The binder, a nanobody, covers a surface made mostly of β-strands, with a few adjoining loop residues, on a putative phage protein from Lactococcus. All structures and binding effects described here are computed, and none has been measured.

Target sequence: MTQLSSSSLLHPEAPQEPTGVTLNKTTLTLAVGAKETLTASVEPVDAEDKTVTWSSSDETIATVSAEGEVEIIAEGLANIIASTVNGKTATCAVTGSAA

Starting nanobody: QVQLVESGGGLVQPGGRLRLSCAASGFDFSYYVAQWYRQSPGTERELVAAINEDGSLTDYGDSVKGRFTISRDNAKTTVYLEMNSLKPEDTATYYCSAVDQYGMYWGRGTQVTVSS

Computed backbone of the complex, before any changes:
């Protein structure tokens, strides 16, 4: 007897992988020297690994800490990117203005 | 109805030029940062250029700096990407976006192909 194909496989509930990430702000304008923390929300709420990695398109304009704290280094425009373990991303366009 | 519609893509030889346009409608474009992204199959979407709300500040990806120029005309609700000295590695689908502190709008993309 041939085994039933995929319908007979044991499929325990697999851990949820991230399907997306959202930021509390998608643009941000701050004076040089100012700081603000961005908050990332990983979907779905029951995702197994909700770790977010932060990066900046131009660290000479704006930096971001491992916790999502943005600091404005100079006048200009840069993008701050939040990334999930499986490569879902969200961005915040950050403008540094004169103090 | 919010829309962003890209145009101006096509096939071009290396060293060539293209001008992309992105027409915005259904919202007040002047309150939005405008951006160009690109993506090739199997790669992550990459920021190419960004321009702030009044057009006074720009940001470029390192690989396009000096070759590409972003600009906007808020009276025409349009953002542009002038692409010069095109290379095969610039081949991608180019997407326009408009972003404010609450969210992003995306266009459907226009294909740019640079091949000899």
């Amino acid at each position: 007897m041939t085994q039933l194909s995929s319908s007979s496989l044991l499929h325990p509930e697999a851990p949820q992988e991230p399907t997306g990430v959202t930021l509390n702000k998608t643009t941000l304008t701050l004076a040089v020297g100012a700081k603000e923390t961005l908050t990332a929300s990983v979907e779905p709420v029951d995702a197994e690994d909700k770790t977010v990695t932060w990066s900046s398109s131009d660290e000479t304009i704006a930096t971001v800490s491992a916790e999502g704290e943005v600091e404005i280094i100079a006048e200009g425009l840069a993008n701050i990117i939040a990334s999930t373990v499986n490569g879902k991303t969200a961005t915040c366009a950050v403008t540094g203005s004169a103090a | 109805q919010v829309q962003l519609v890209e145009s101006g893509g096509g096939l071009v030889q290396p060293g060539g030029r293209l001008r992309l346009s992105c027409a915005a409608s259904g919202f007040d474009f002047s309150y939005y940062v405008a951006q160009w992204y690109r993506q090739s199959p199997g790669t992550e979407r990459e920021l190419v250029a960004a321009i702030n709300e009044d057009g006074s500040l720009t940001d470029y990806g390192d690989s396009v700096k000096g070759r590409f120029t972003i600009s906007r005309d808020n009276a025409k609700t349009t953002v542009y990407l002038e692409m010069n000295s095109l290379k095969p590695e610039d081949t991608a689908t180019y997407y326009c976006s408009a972003v404010d502190q609450y969210g992003m709008y995306w266009g459907r993309g226009t294909q740019v192909t640079v091949s000899s």

Numbering is sequential along each chain and follows no antibody scheme. Target residues are marked as such, and all others belong to the binder. At the start, CDR3 lies against target T26 and T27, largely through backbone hydrogen bonds, while CDR2 covers target G76 and L77 and reaches target S57. In CDR1, V33 rests on target A93 and Q35 hydrogen-bonds to target N79. The framework adds L47 against target N79 and a hydrogen bond from Y37 to target T91. Each round mutates the incumbent, the best design so far.

Round 1 tests D59Y in CDR2, where the aspartate hydrogen-bonds to target S57, lies against target L77 and sits near the like charge of target D58. The modelled interface after D59Y is plausibly less stable. The variant has no reliable binding geometry, but the result suggests that a small hydrogen-bonding group is worth more here than relief from charge repulsion.

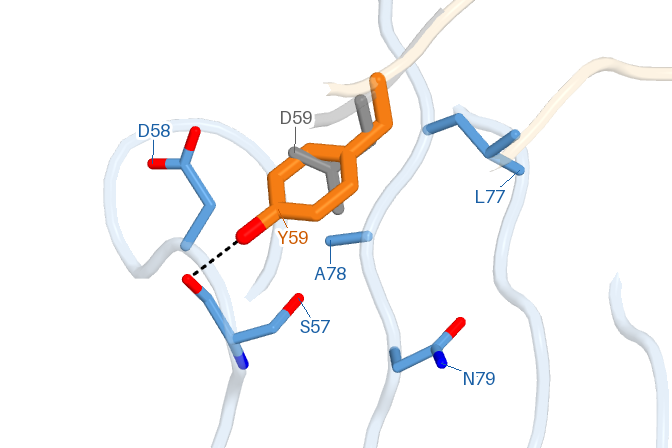
D59Y beside target S57, D58, L77 and N79, with the old side chain in gray, the new one in orange and target residues in blue. The close-ups each come from a single predicted structure, whose polar contacts are dashed; the discussion ignores those that don't recur across predictions.

Round 2 makes V99M in CDR3, replacing a valine that nestles against target T26 and T27. The variant is expected to bind less tightly than the incumbent. Its placement is uncertain; a long, flexible methionine may fit these threonines less well than a compact valine.

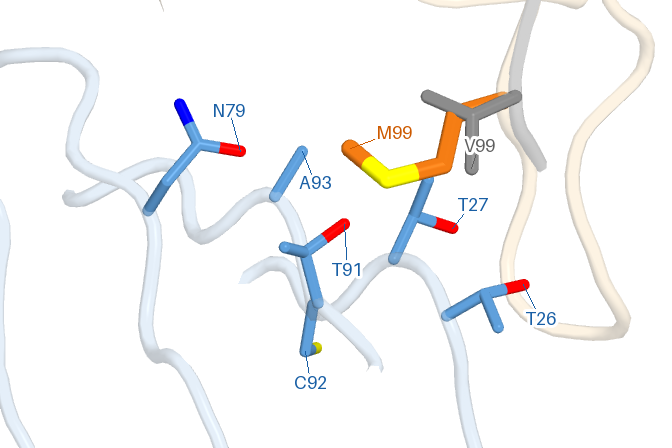
V99M laid onto the incumbent's pose, near target T26, T27 and A93.

Round 3 introduces L57N at a CDR2 leucine that covers target G76. The mutation is predicted to compromise affinity. No dependable contacts emerge, although the exposed backbone of a glycine probably suits a nonpolar cover better than a small amide.

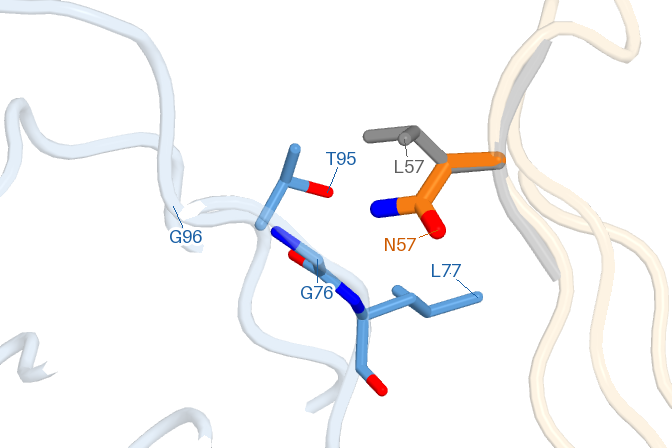
L57N overlaid on the incumbent's pose, with target G76, L77 and T95.

Round 4 combines I51P+V99I. I51 in CDR2 only grazes target L77, whereas V99 sits against target T26 and T27. The computed interface is plausibly less stable, and its geometry is unresolved. Proline could distort the start of CDR2, or isoleucine could crowd the threonines; the pair does not separate these effects.

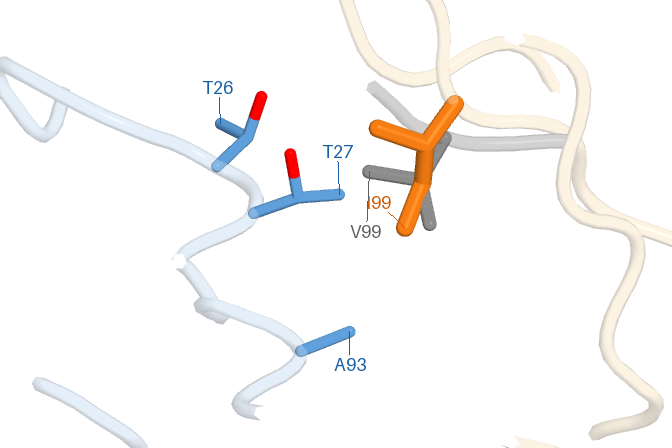
V99I superimposed on the incumbent's pose, beside target T26, T27 and A93.

Round 5 pairs N52D+D100V. N52 in CDR2 brushes target L77, and D100 in CDR3 bonds through its backbone to target T26. By prediction, this variant should bind less tightly than the incumbent. It cannot be placed with confidence, so neither the added CDR2 charge nor a change in CDR3 shape can be singled out.

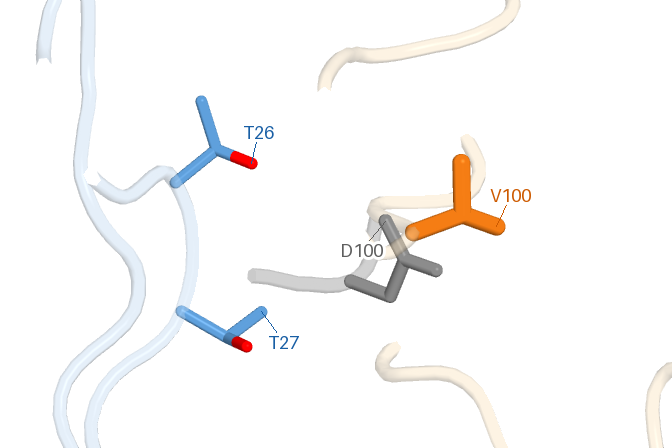
D100V laid onto the incumbent's pose, with target T26 and T27.

Round 6 tests G103H at a CDR3 glycine whose backbone hydrogen-bonds to target T26. The mutation boosts predicted affinity and is carried forward. The histidine itself scarcely meets target T26, but V33 now reaches target T27, D59 bonds to the backbone of target N79, and Q101 lies against target K25. The benefit therefore seems indirect, perhaps because replacing a flexible glycine settles the loop in a better position.

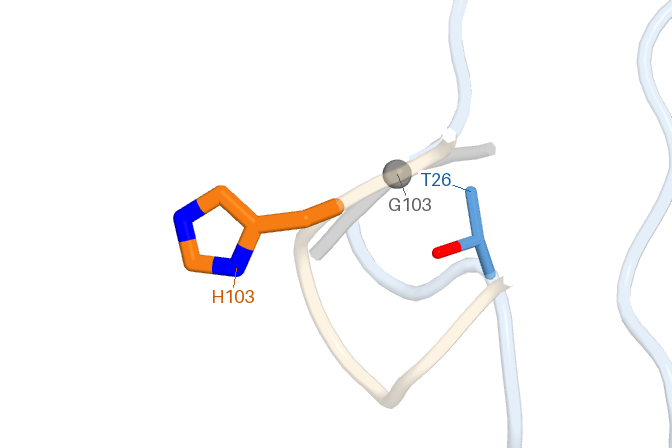
G103H next to target T26.

Round 7 makes V99Q, again replacing the valine against target T26 and T27. The resulting interface is plausibly less stable in the model. Glutamine forms a hydrogen bond to the backbone of target T26 but gives up the valine's packing. As with methionine, a longer side chain appears to be a poor exchange for a short, branched one.

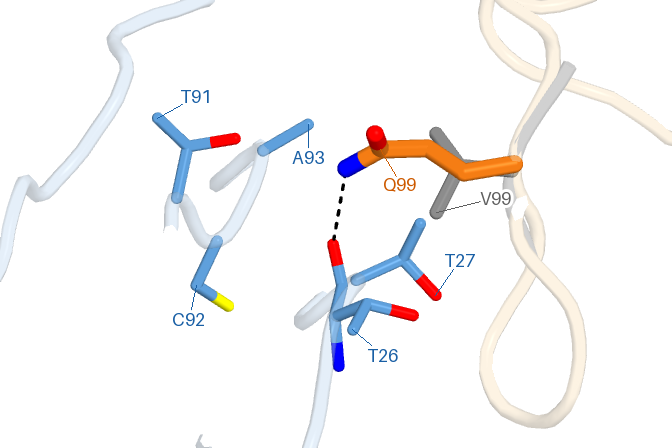
V99Q among target T26, T27, T91 and A93.

Round 8 introduces I51V+Q101H. I51 lightly touches target L77, while Q101 in CDR3 leans on target K25 and makes backbone hydrogen bonds to target T26 and T27. The variant is expected to bind less tightly than the incumbent. Both new residues keep the contacts of the old ones, which leaves the decline unexplained.

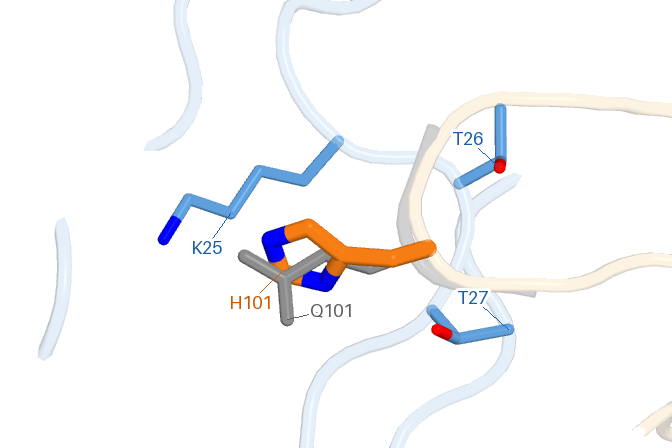
Q101H with target K25, T26 and T27.

Round 9 examines I51P alone, at the isoleucine that skims target L77. The mutation severely compromises predicted affinity, and no credible binding geometry remains. Because the original contact is so marginal, the likely cause is structural: proline removes a backbone hydrogen-bond donor and restricts the chain. It could also account for round 4, leaving the effect of V99I unknown.

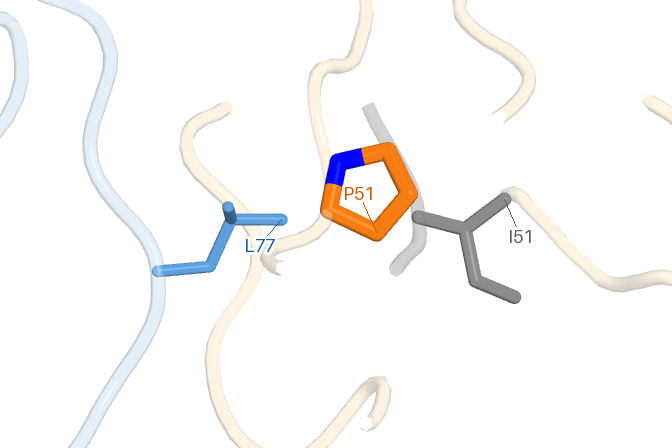
I51P overlaid on the incumbent's pose, near target L77.

Round 10 makes M104Q at a CDR3 methionine in glancing contact with target T91. The modelled interface after M104Q is plausibly more stable, and the variant becomes the incumbent. Glutamine has no persistent partner on the target, so contacts do not explain the gain. A polar side chain may simply suit a position at the edge of the interface.

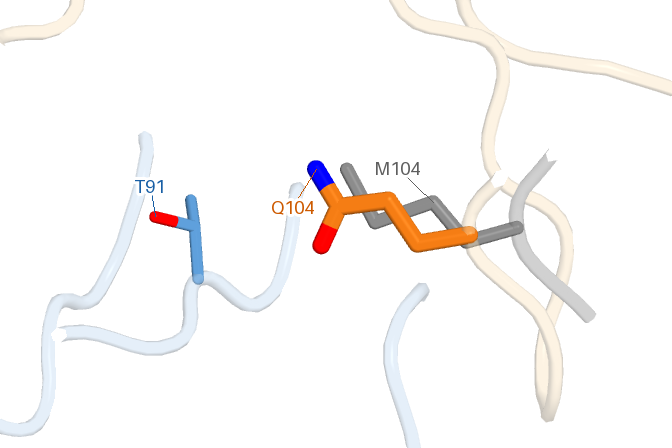
M104Q near target T91.

Round 11 combines Y31D+Q101E. Y31 in CDR1 makes no lasting contact, while Q101 lies along target K25 with its backbone bonded to target T26 and T27. The variant is predicted to bind more tightly than the incumbent, and both mutations are kept. E101 preserves the glutamine's contacts and adds a salt bridge to target K25, whereas D31 remains unengaged. Adding a complementary charge with little change in shape is the likelier explanation, although Q101E is not tested alone.

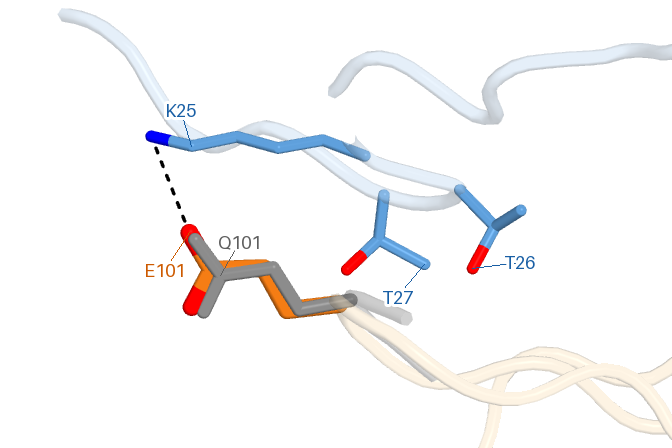
Q101E beside target K25, T26 and T27.

Round 12 tests V33A in CDR1, where the valine spans target T27 and A93. The mutation sharply lowers computed affinity and leaves the nanobody's position undetermined. Alanine is probably too short to fill the space between these residues, which would cost the interface nonpolar packing.

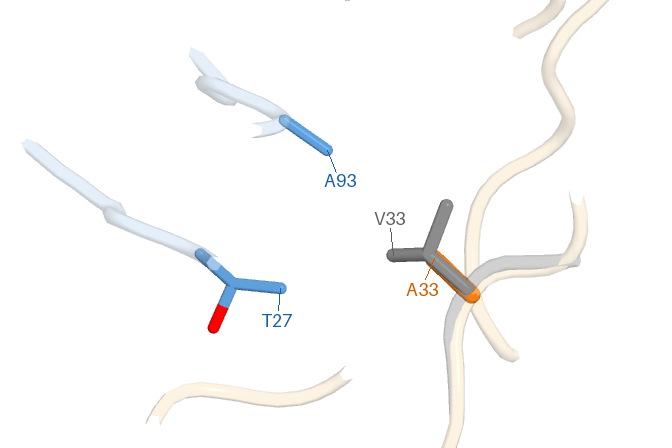
V33A superimposed on the incumbent's pose, with target T27 and A93.

Round 13 pairs D59T+E101A. D59 now hydrogen-bonds to target S57 and N79 and rests on target L77; E101 holds the salt bridge to target K25 alongside its backbone bonds. The predicted interface is plausibly far less stable, with no trustworthy pose. Removing both carboxylates presumably weakens two separate polar anchors, though their shares of the loss are unknown.

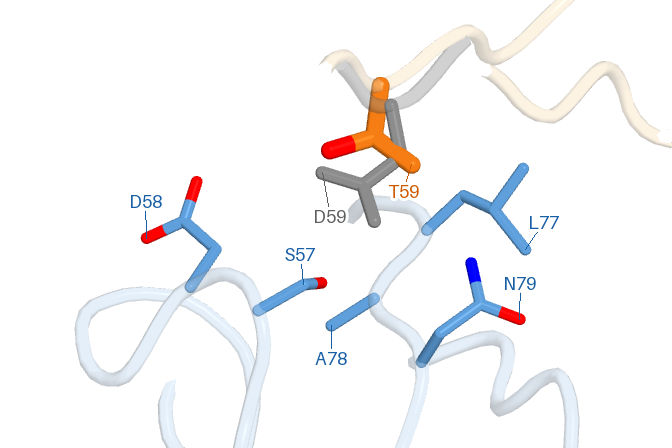
D59T laid onto the incumbent's pose, near target S57, D58, L77 and N79.

Round 14 makes D59E, lengthening the side chain that bonds to target S57 and N79 by one methylene. This variant is expected to bind far less tightly than the incumbent. Glutamate still touches target L77 and remains near the negative charge of target D58, but the aspartate's hydrogen bonds disappear, as does the bond from Y37 to target T91. The site appears to depend on the precise reach of aspartate, for which the same charge is no substitute.

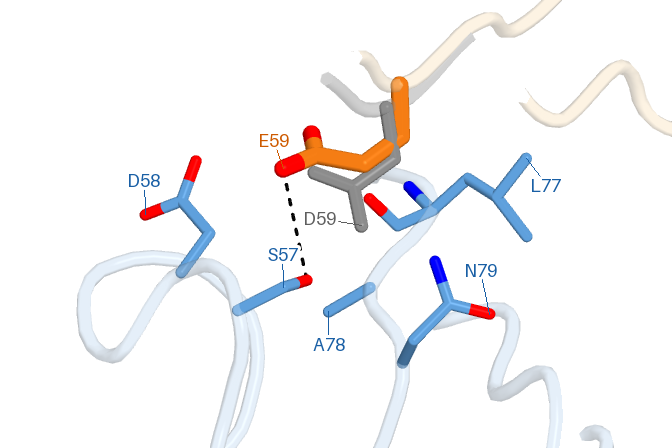
D59E among target S57, D58, L77 and N79.

Round 15 introduces D59E+D100Q. Besides the aspartate bonded to target S57 and N79, this replaces D100, whose backbone bonds to target T26 and T27. Together the mutations greatly compromise predicted affinity, and the new contacts cannot be assigned. D59E already produces a large loss by itself, so little can be inferred about D100Q.

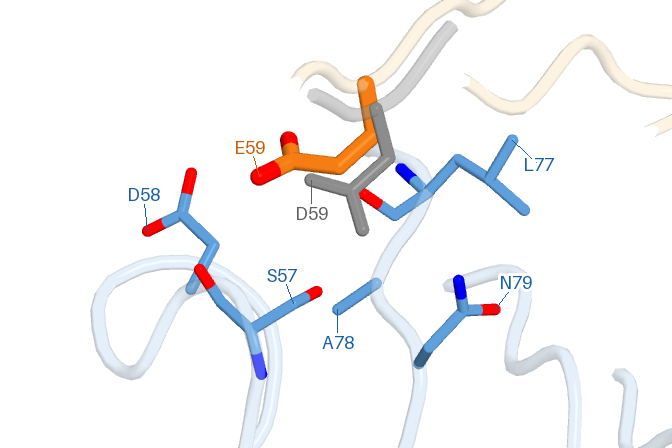
D59E in the double mutant, with target S57, D58, L77 and N79.

Round 16 combines A50V+D100N. A50 in CDR2 just reaches target L77 and N79, and D100 makes its backbone bonds to target T26 and T27. The interface is plausibly much less stable in the model. V50 presses on target L77, N100 keeps the bond to target T26 but loses that to target T27, and D59 no longer bonds to target N79. The bulkier valine may disturb the nearby D59 site, but the CDR3 change could contribute as well.

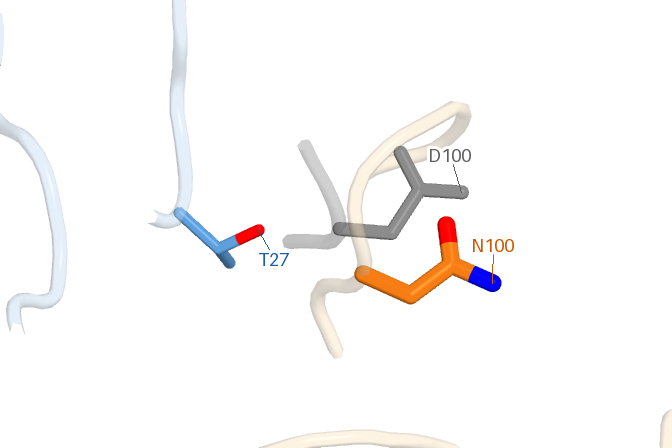
D100N next to target T27.

Round 17 tests I51V alone, shortening the isoleucine at the fringe of target L77. By prediction, the variant should bind about as well as the incumbent, which is retained. Valine makes the same faint contact and, unlike proline, probably preserves the local backbone. This points to Q101H as the liability in round 8, although the surrounding sequence has since changed.

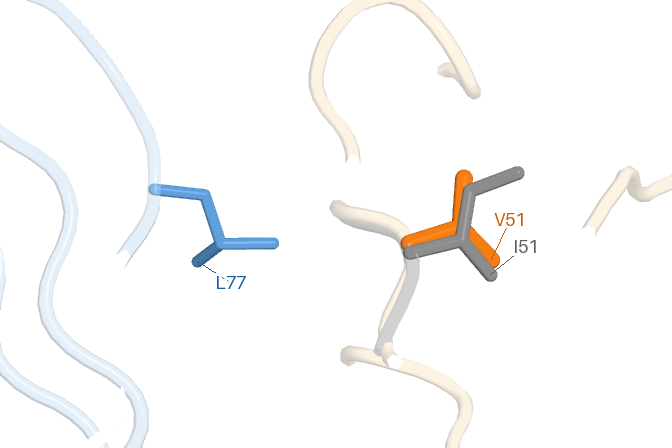
I51V beside target L77.

Round 18 makes S56R+L57F in CDR2. S56 has no stable contact with the target, and L57 covers target G76 and L77. The pair boosts predicted affinity and is carried forward. R56 forms a salt bridge with target E75, and F57 spreads over target E75, G76, L77 and T95, while framework E44 loses its packing against target G87. Charge pairing and a broader nonpolar cover could both help, and neither mutation is isolated.

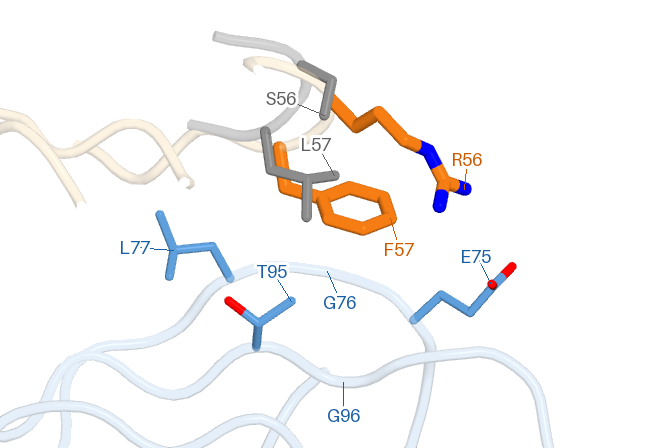
S56R+L57F with target E75, G76, L77 and T95.

The best design overall is that of round 18, which carries Y31D+S56R+L57F+Q101E+G103H+M104Q. It is predicted to bind far better than the starting nanobody, and its confidently modelled interface also includes a salt bridge from E44 to target K88.

Final nanobody: QVQLVESGGGLVQPGGRLRLSCAASGFDFSDYVAQWYRQSPGTERELVAAINEDGRFTDYGDSVKGRFTISRDNAKTTVYLEMNSLKPEDTATYYCSAVDEYHQYWGRGTQVTVSS

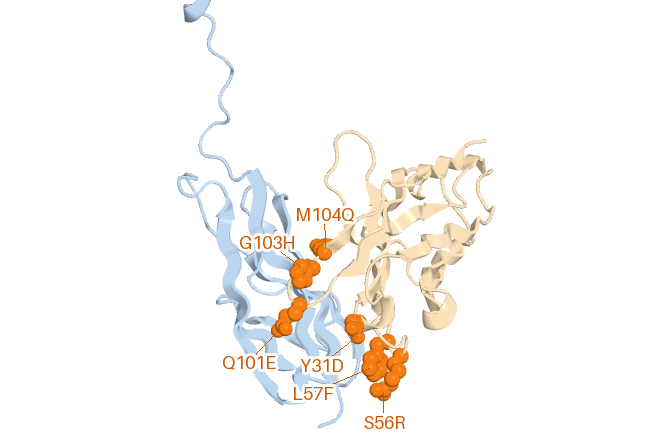
The whole final complex, with the target in pale blue, the binder in pale orange and side chains that differ from the start as orange spheres.

For this target, the predictions favor a closely fitted core of small side chains, flanked by complementary charges. The core comprises valine at binder position 33 against target T27 and A93, valine at 99 against target T26 and T27, and aspartate at 59 bonded to target S57 and N79, with the backbone of 100 and 101 fastened to target T26 and T27. Around it, the favored design places glutamate at 101 opposite target K25, arginine at 56 opposite target E75, and an aromatic ring at 57 over target G76 and L77, although each of these arrives with a second mutation. Histidine at 103 and glutamine at 104 are also favored, apparently for indirect reasons.

The predictions disfavor shrinking V33, exchanging V99 for a long side chain, putting a small polar residue at 57, placing proline at 51, and replacing D59, even with glutamate. Changes at A50 and D100 occur only in pairs with weaker predicted binding, so keeping both residues is the cautious choice.